The surface covered by this antibody Fv was made of loops: a proline-rich stretch carrying an arginine, and a neighbouring patch with another arginine. They belonged to our target, a DUF3088 domain-containing protein from the PVC group.

The target's sequence was: MAARDQLFLLPPLFPDPRAGLGPYHCPECLQVEGLLAAFPFLRDRVEVRYVDFPRPRADVVALIGTENQSCPVLVFAGEPPAGFAAAGRAPSGRSFASGYAAIAAAFAAAHGTSLPHP

The starting design was: VH: QVQLVQSGAEVKKPGSSVKVSCKASGYTFIRYGMHWVRQAPGQGLEWIGWIFLLMDYTEYNEKFKGKATITADESTNTAYMELSSLRSEDTAVYYCARLNQLTDDDYWGQGTLVTVSS VL: DIQMTQSPSTLSASVGDRVTITCRSSQSLKDDYDEDILEWYQQKPGKAPKLLIYKASNLKSGVPARFSGSGSGTEFTLTISSLQPDDFATYYCFQLVDTPGTFGQGTKVEVK

Modelled complex:
């Protein structure tokens, strides 16, 4: 089986140990969940992984380092899609798309999904 | 008026267990995290872990996994920390705290001295 | 785990002195919003810690203006501009950007 790109999301609902009051959701992670709902085939194309809110987010850190552990993040299995220019590059050499806008663009380039409305 | 009132001092023998309580008042208990911190005699402060009751979420400092068990009871607005298999090294003052690193909205219990002696 | 190292461990000072305490972290204490999530606590014997500074430089309501915090990333400073008798205590820095939360080892400010 070929390696798939890995999409890391926070759970739809989480507590934050730093903030007294809770619970919270991550707005950008919910936006990416919206894309998964609109394009269900993406779940067959990318490996969707949920990580707990508190840092360190070990599974993300292992791939792209401590400075790049913000979610949502899409970690490419290989090179970024052709036509996608906004990839970050980790110290490990791995490429990634950080945040909803970058992820939406990467999905559009790789999988033919929709673009964010301007 | 947020208040955190802890149970009284305990003297225990090695090998036994102890359950420290922290009764909260003045706020919606399940909507805020509760943290536990210890201080051995003449030593600094150590974070043990925390609970967010609304989501039944707990997290521990690895050092205290298997030693400490953090629970809470919504019906009495009380958080608990149980220490098992007590040793002399577990002698400390144990604090509960409602922390918030993003604002100045922190509250601490008065502390509970647990003394473990043969 | 993020190690928090305070210096000095003990500081002898007189009333009126300017006191400076440093806290260094083994990793950046910036969160996703580029905020430095670093607290300073004061503790007196037999009492719970008392928050002085949150987010590196924000003074807790009711804390005297002679206390201030500065620094960013991995190096932070607590300053007492003119030490008062009430300020002889132990001071701790604290982070919870990562779990486990970690405190510095403490700095005892004592009478010269």
């Amino acid at each position: 089986m070929a390696a798939r790109d890995q999409l890391f999301l926070l759970p739809p609902l989480f507590p934050d140990p730093r903030a007294g009051l809770g619970p919270y959701h991550c707005p950008e992670c919910l936006q990416v969940e919206g894309l998964l709902a609109a394009f269900p085939f993406l779940r067959d194309r990318v490996e969707v992984r949920y990580v707990d809110f508190p840092r360190p987010r070990a599974d993300v850190v292992a791939l792209i380092g401590t400075e790049n552990q913000s979610c949502p993040v899409l970690v490419f299995a290989g090179e970024p899609p052709a036509g996608f220019a906004a990839a970050g590059r980790a110290p490990s050499g791995r490429s990634f798309a950080s945040g909803y806008a970058a992820i939406a663009a990467a999905f559009a380039a790789a999988h033919g999904t929709s673009l964010p409305h301007p | 008026q947020v208040q955190l009132v802890q149970s009284g001092a305990e003297v225990k023998k090695p090998g036994s267990s102890v359950k420290v309580s922290c009764k909260a008042s003045g706020y919606t208990f399940i909507r805020y995290g509760m943290h536990w911190v210890r201080q051995a005699p003449g030593q600094g402060l150590e974070w043990i872990g925390w609970i967010f009751l609304l989501m039944d979420y707990t997290e521990y400092n690895e050092k205290f996994k298997g030693k400490a068990t953090i629970t809470a009871d919504e019906s009495t607005n009380t958080a608990y920390m149980e220490l098992s298999s007590l040793r002399s090294e577990d002698t400390a003052v144990y604090y509960c705290a409602r922390l918030n690193q993003l604002t100045d909205d922190d509250y601490w219990g008065q502390g509970t001295l647990v003394t473990v002696s043969s | 785990d993020i190690q928090m190292t305070q210096s000095p461990s003990t500081l002898s000072a007189s009333v009126g002195d300017r006191v400076t305490i440093t806290c260094r972290s083994s990793q950046s204490l910036k969160d996703d919003y580029d905020e430095d999530i670093l607290e300073w606590y004061q503790q007196k014997p037999g009492k719970a810690p008392k928050l002085l500074i949150y987010k590196a430089s924000n003074l807790k309501s009711g804390v005297p203006a002679r206390f201030s915090g500065s620094g960013s990333g991995t190096e932070f400073t607590l300053t007492i501009s003119s030490l008062q008798p009430d300020d002889f205590a132990t001071y701790y820095c604290f982070q919870l950007v990562d779990t486990p939360g970690t405190f510095g080892q403490g700095t005892k400010v004592e009478v010269k």

Every structure and binding change here was computed, not measured. H: and L: mark the binder's heavy and light chains, and residues without a prefix are the target's. Numbering is sequential along each chain. Each candidate was built on the current lead, initially the starting design.

The first candidate combined H:Q101→F with L:D98→Y and, by the model's reckoning, bound about as well as the start. The phenylalanine kept a backbone hydrogen bond with R18 and added packing against it. The tyrosine still lay on R55 and P56 and gained a hydrogen bond to Q69. Losses elsewhere, at A19, P54 and R55, may have offset these gains. Neither change was kept.

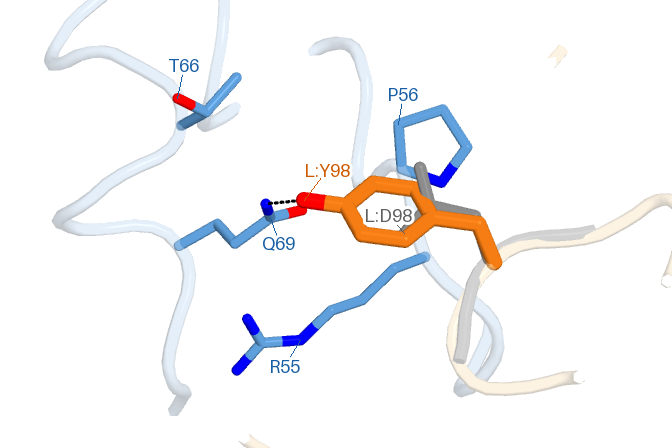
L:D98→Y is shown with the old side chain gray, the new one orange, and target residues R55, P56, T66 and Q69 blue. In every panel, a dashed line is a polar contact in that particular model; some don't hold up in repeat predictions, and the text doesn't count them.

With H:N100→D, H:Q101→F and L:V97→F, the target was expected to be held more weakly. The aspartate added a hydrogen bond to the G20 backbone, and L:F97 settled against R18. However, L:D31 lost its salt bridge to R18 and H:H35 its hydrogen bond to P17, which perhaps cost more.

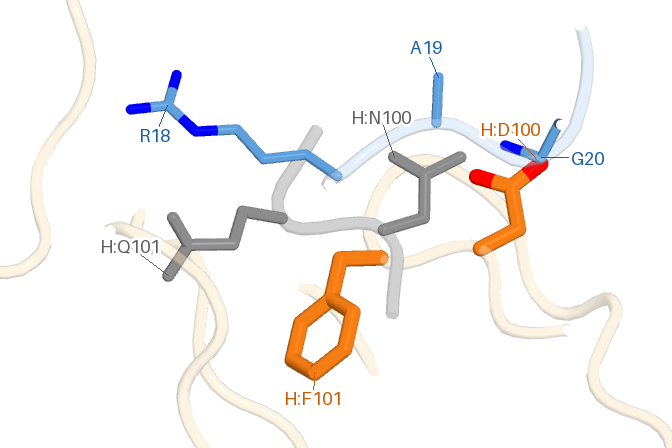
H:N100→D and H:Q101→F are shown beside R18, A19 and G20.

Under H:T58→A and L:V97→F, the predicted interface became far weaker. Neither residue at H:58 made steady contact with the target. L:F97 again leaned on R18, and H:H35 again lost its bond to P17, but the contacts did not explain so large a drop.

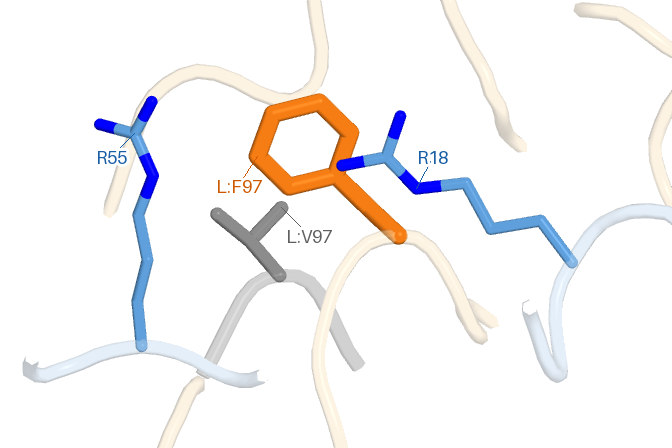
L:V97→F is shown beside R18 and R55.

Pairing L:V97→F with L:D98→Y in CDR-L3 made a better predicted binder than the start. The valine had only grazed R18 and R55, and this time the phenylalanine packed against R55. The tyrosine covered R55 and P56 and hydrogen-bonded to Q69. Aromatic rings suit arginine's long, flat-tipped side chain, so the two may have worked together. This became the current lead.

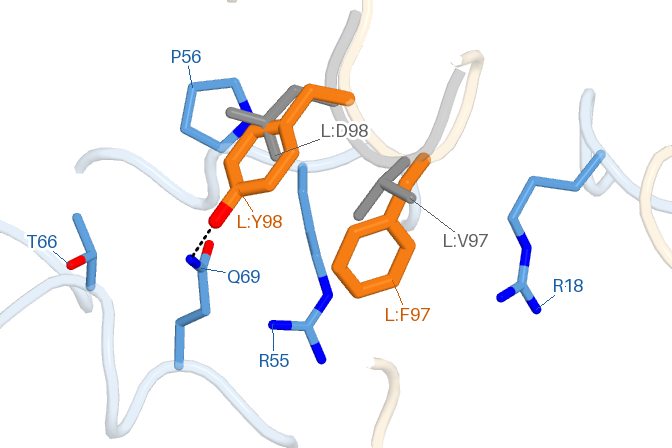
L:V97→F and L:D98→Y are shown with R18, R55, P56 and Q69.

With L:L96→D and L:F97→H in place, the binder underperformed the current lead in the model. Histidine stayed on R55 and added a hydrogen bond to R18, but aspartate gave up the leucine's packing on P17. A charged group was probably a poor partner for that nonpolar ring.

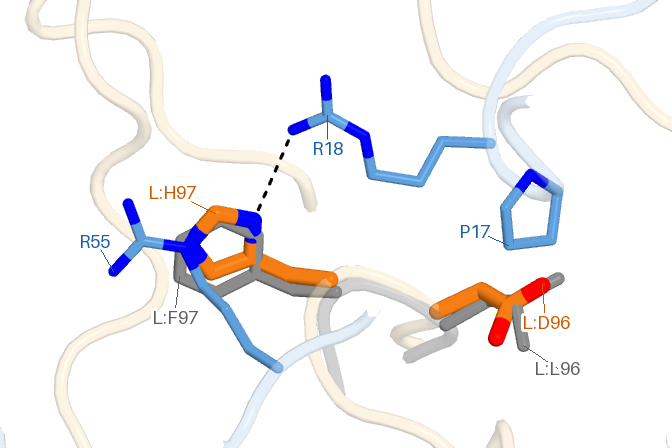
L:L96→D and L:F97→H are shown with P17, R18 and R55.

After H:L102→G and L:Y98→T, the complex was predicted to be far less stable. The leucine had rested on A19, and the tyrosine had engaged R55, P56 and Q69. Smaller residues plausibly gave up those contacts, but the model could not place this binder reliably, so its new contacts were unknown.

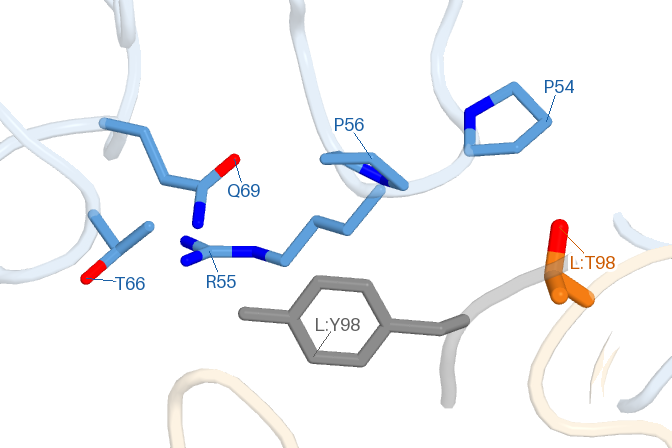
L:Y98→T is shown with P54, R55, P56 and Q69.

The candidate carrying H:R31→E and H:Y57→F was computed to bind about as well as the current lead, and was set aside. Glutamate lost the arginine's hydrogen bonds to G22 and only brushed L21, while phenylalanine preserved the contact with P15. New packing by H:W50, H:F52 and H:M55 may have compensated.

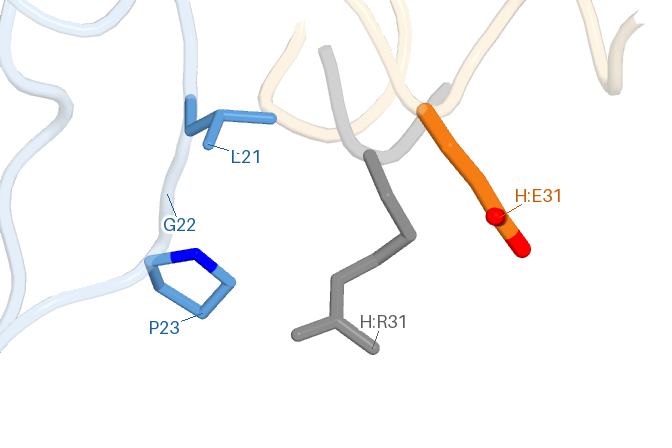
H:R31→E is shown beside L21, G22 and P23.

Adopting H:R31→K and L:Y98→I was expected to loosen the hold on the target greatly. Lysine retained only the backbone-to-backbone bond with G22. Isoleucine scarcely reached R55 and lost P56 and Q69, suggesting that a branched hydrocarbon could not replace the tyrosine's ring and hydroxyl, although either change could have contributed.

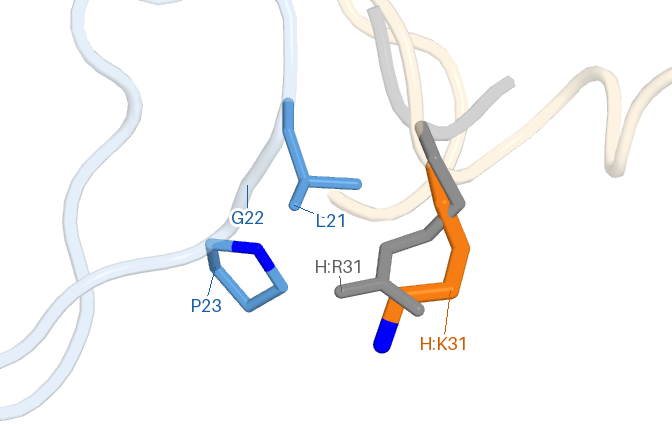
H:R31→K is shown beside L21, G22 and P23.

Under L:L96→Y and L:Y98→M, the modelled interface became much weaker. The new tyrosine touched P17 as leucine had, but H:H35 lost its hydrogen bond there. Methionine kept R55 while letting go of P56 and Q69, so both patches may have suffered.

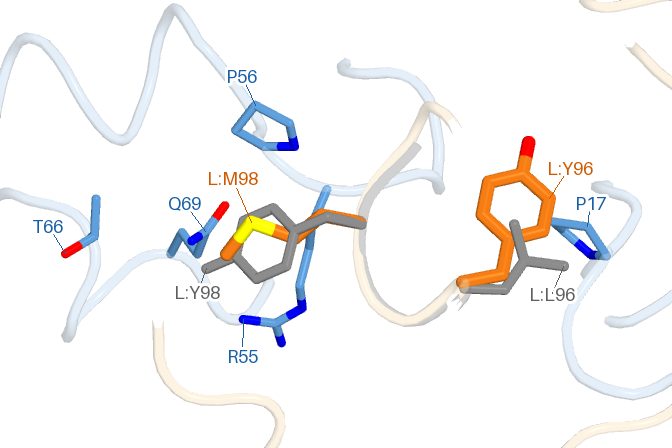
L:L96→Y and L:Y98→M are shown with P17, R55, P56 and Q69.

Relative to the current lead, H:W50→M with L:T99→F made a far poorer predicted binder. Tryptophan had spanned P15, D16 and P17, whereas methionine reached only P17. The phenylalanine kept the threonine's contacts with P54 and the R55 backbone and added P17. Losing the broad indole therefore seemed the likelier cause.

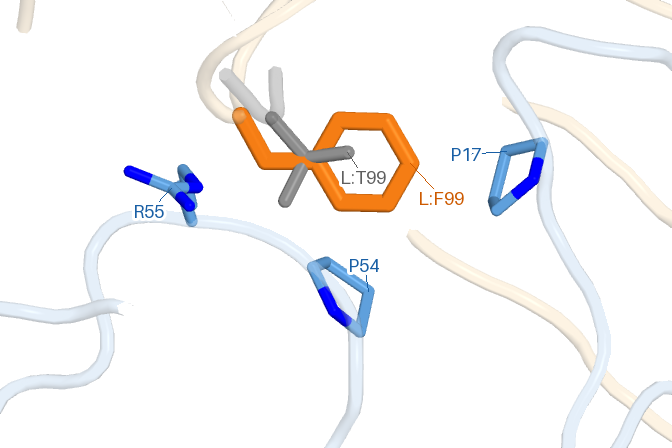
L:T99→F is shown with P17, P54 and R55.

With H:R31→G and H:Y57→G in place, predicted binding fell short of the current lead. H:G31 lost the bonds to G22 and most contact with L21, and H:G57 no longer reached P15. Glycine offers no side chain for packing and may also have loosened both binder loops.

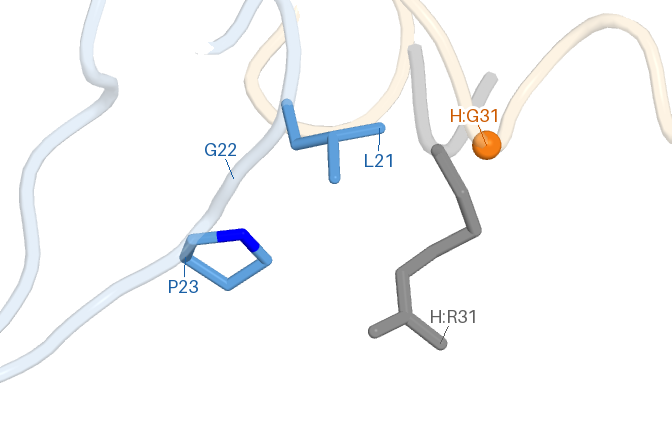
H:R31→G is shown beside L21, G22 and P23.

After H:N100→D and H:Q101→F in CDR-H3, the interface was predicted to be more stable, giving a new lead. Aspartate traded the asparagine's hydrogen bond to the A19 backbone for one to G20, and packed against both. Phenylalanine kept the backbone bond with R18 and added packing there. R18 also gained contacts with L:I37 and L:L96 and a salt bridge to L:E39. This pair had appeared in a losing candidate that lacked L:Y98, so its value apparently depended on its surroundings.

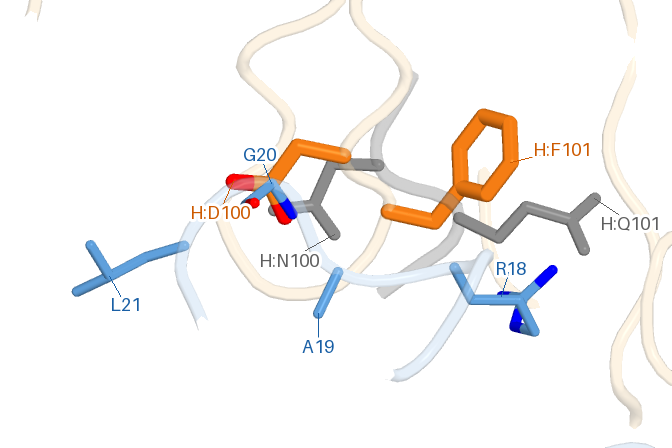
H:N100→D and H:Q101→F are shown with R18, A19, G20 and L21.

The combination of H:E59→D, H:L99→F and L:I37→L was, in the model's estimate, a stronger binder than the current lead, and replaced it. H:F99 formed a backbone-to-backbone hydrogen bond with G20, which the leucine had only skimmed. Since that bond did not involve the ring, the side chain may have helped position the loop. L:L37 stayed on R18, H:D59 gave up a faint contact with P54, and H:Y57 gained packing and a hydrogen bond with D52. No single change could be credited.

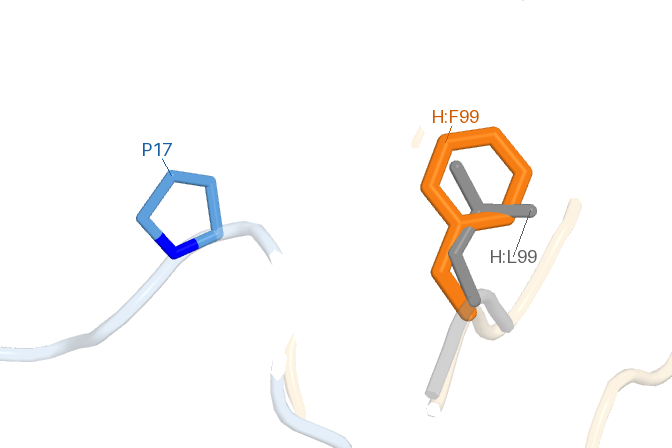
H:L99→F is shown beside P17.

With H:R31→N and H:Y32→F, the target was expected to be held about equally tightly, so the current lead stayed. Asparagine kept only the backbone-to-backbone bond with G22, while phenylalanine covered G20 and L21 as tyrosine had. The arginine side chain and tyrosine hydroxyl appeared to add little.

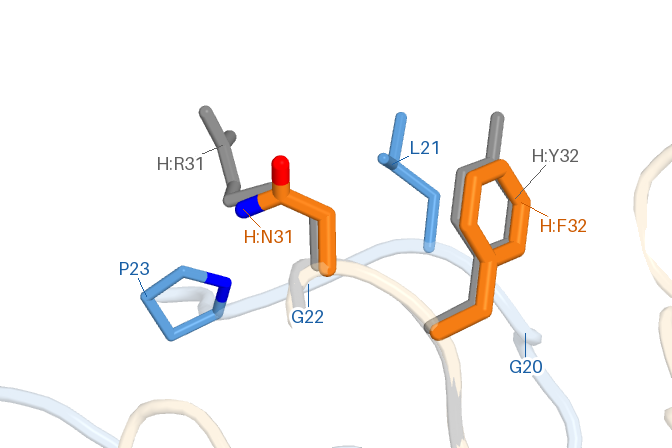
H:R31→N and H:Y32→F are shown with G20, L21, G22 and P23.

Under L:D32→T and L:Y98→S, the computed interface weakened. Threonine still touched S70 but lost the hydrogen bond to it and the salt bridge to R55. Serine packed against R55 and bonded to its backbone, yet missed P56 and Q69. That bond probably could not repay the loss of both a charge and a ring.

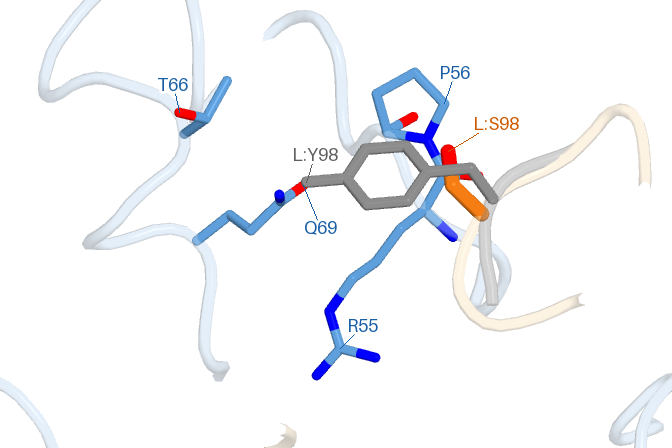
L:Y98→S is shown with R55, P56, T66 and Q69.

The best design overall carried H:E59→D, H:L99→F, H:N100→D, H:Q101→F, L:I37→L, L:V97→F and L:D98→Y. It was predicted to bind far better than the start, with a confidently modelled interface.

Its sequence was: VH: QVQLVQSGAEVKKPGSSVKVSCKASGYTFIRYGMHWVRQAPGQGLEWIGWIFLLMDYTDYNEKFKGKATITADESTNTAYMELSSLRSEDTAVYYCARFDFLTDDDYWGQGTLVTVSS VL: DIQMTQSPSTLSASVGDRVTITCRSSQSLKDDYDEDLLEWYQQKPGKAPKLLIYKASNLKSGVPARFSGSGSGTEFTLTISSLQPDDFATYYCFQLFYTPGTFGQGTKVEVK

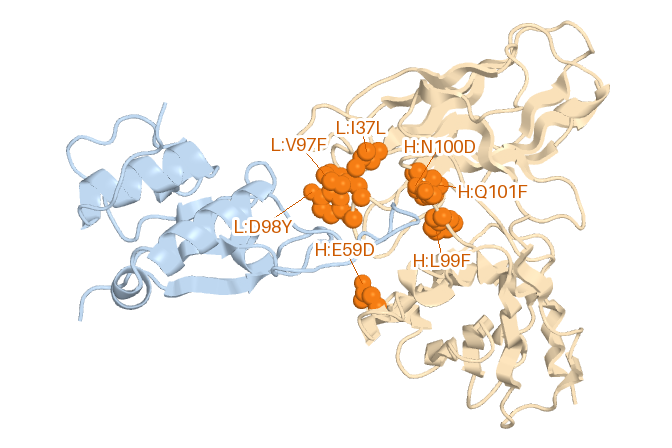
The final complex is shown with the target pale blue, the binder pale orange, and side chains that differ from the start as orange spheres.

So what did this target want from a binder? The predictions favored surrounding each of the two arginines with packing and an acidic partner. For R18, that meant H:F101, L:L37 and L:L96 together with L:E39. For R55, it meant L:F97 and L:Y98 together with L:D32, the tyrosine also reaching P56 and Q69. Along the proline-rich loop, the favored design kept broad aromatic or nonpolar side chains, H:W50, H:F52 and H:M55, and hydrogen-bonded to the target's backbone through H:G33, H:H35 and H:99 to H:101. H:31 was more forgiving, as were the hydroxyls of H:Y32 and H:Y57.

The predictions argued against replacing L:Y98 with a smaller, nonaromatic residue, shrinking H:W50, putting a charge at L:96, removing the charge at L:32, or cutting contact residues down to glycine. Because changes always came in groups, each of these preferences remained an inference, and the same change could fare differently among different neighbours.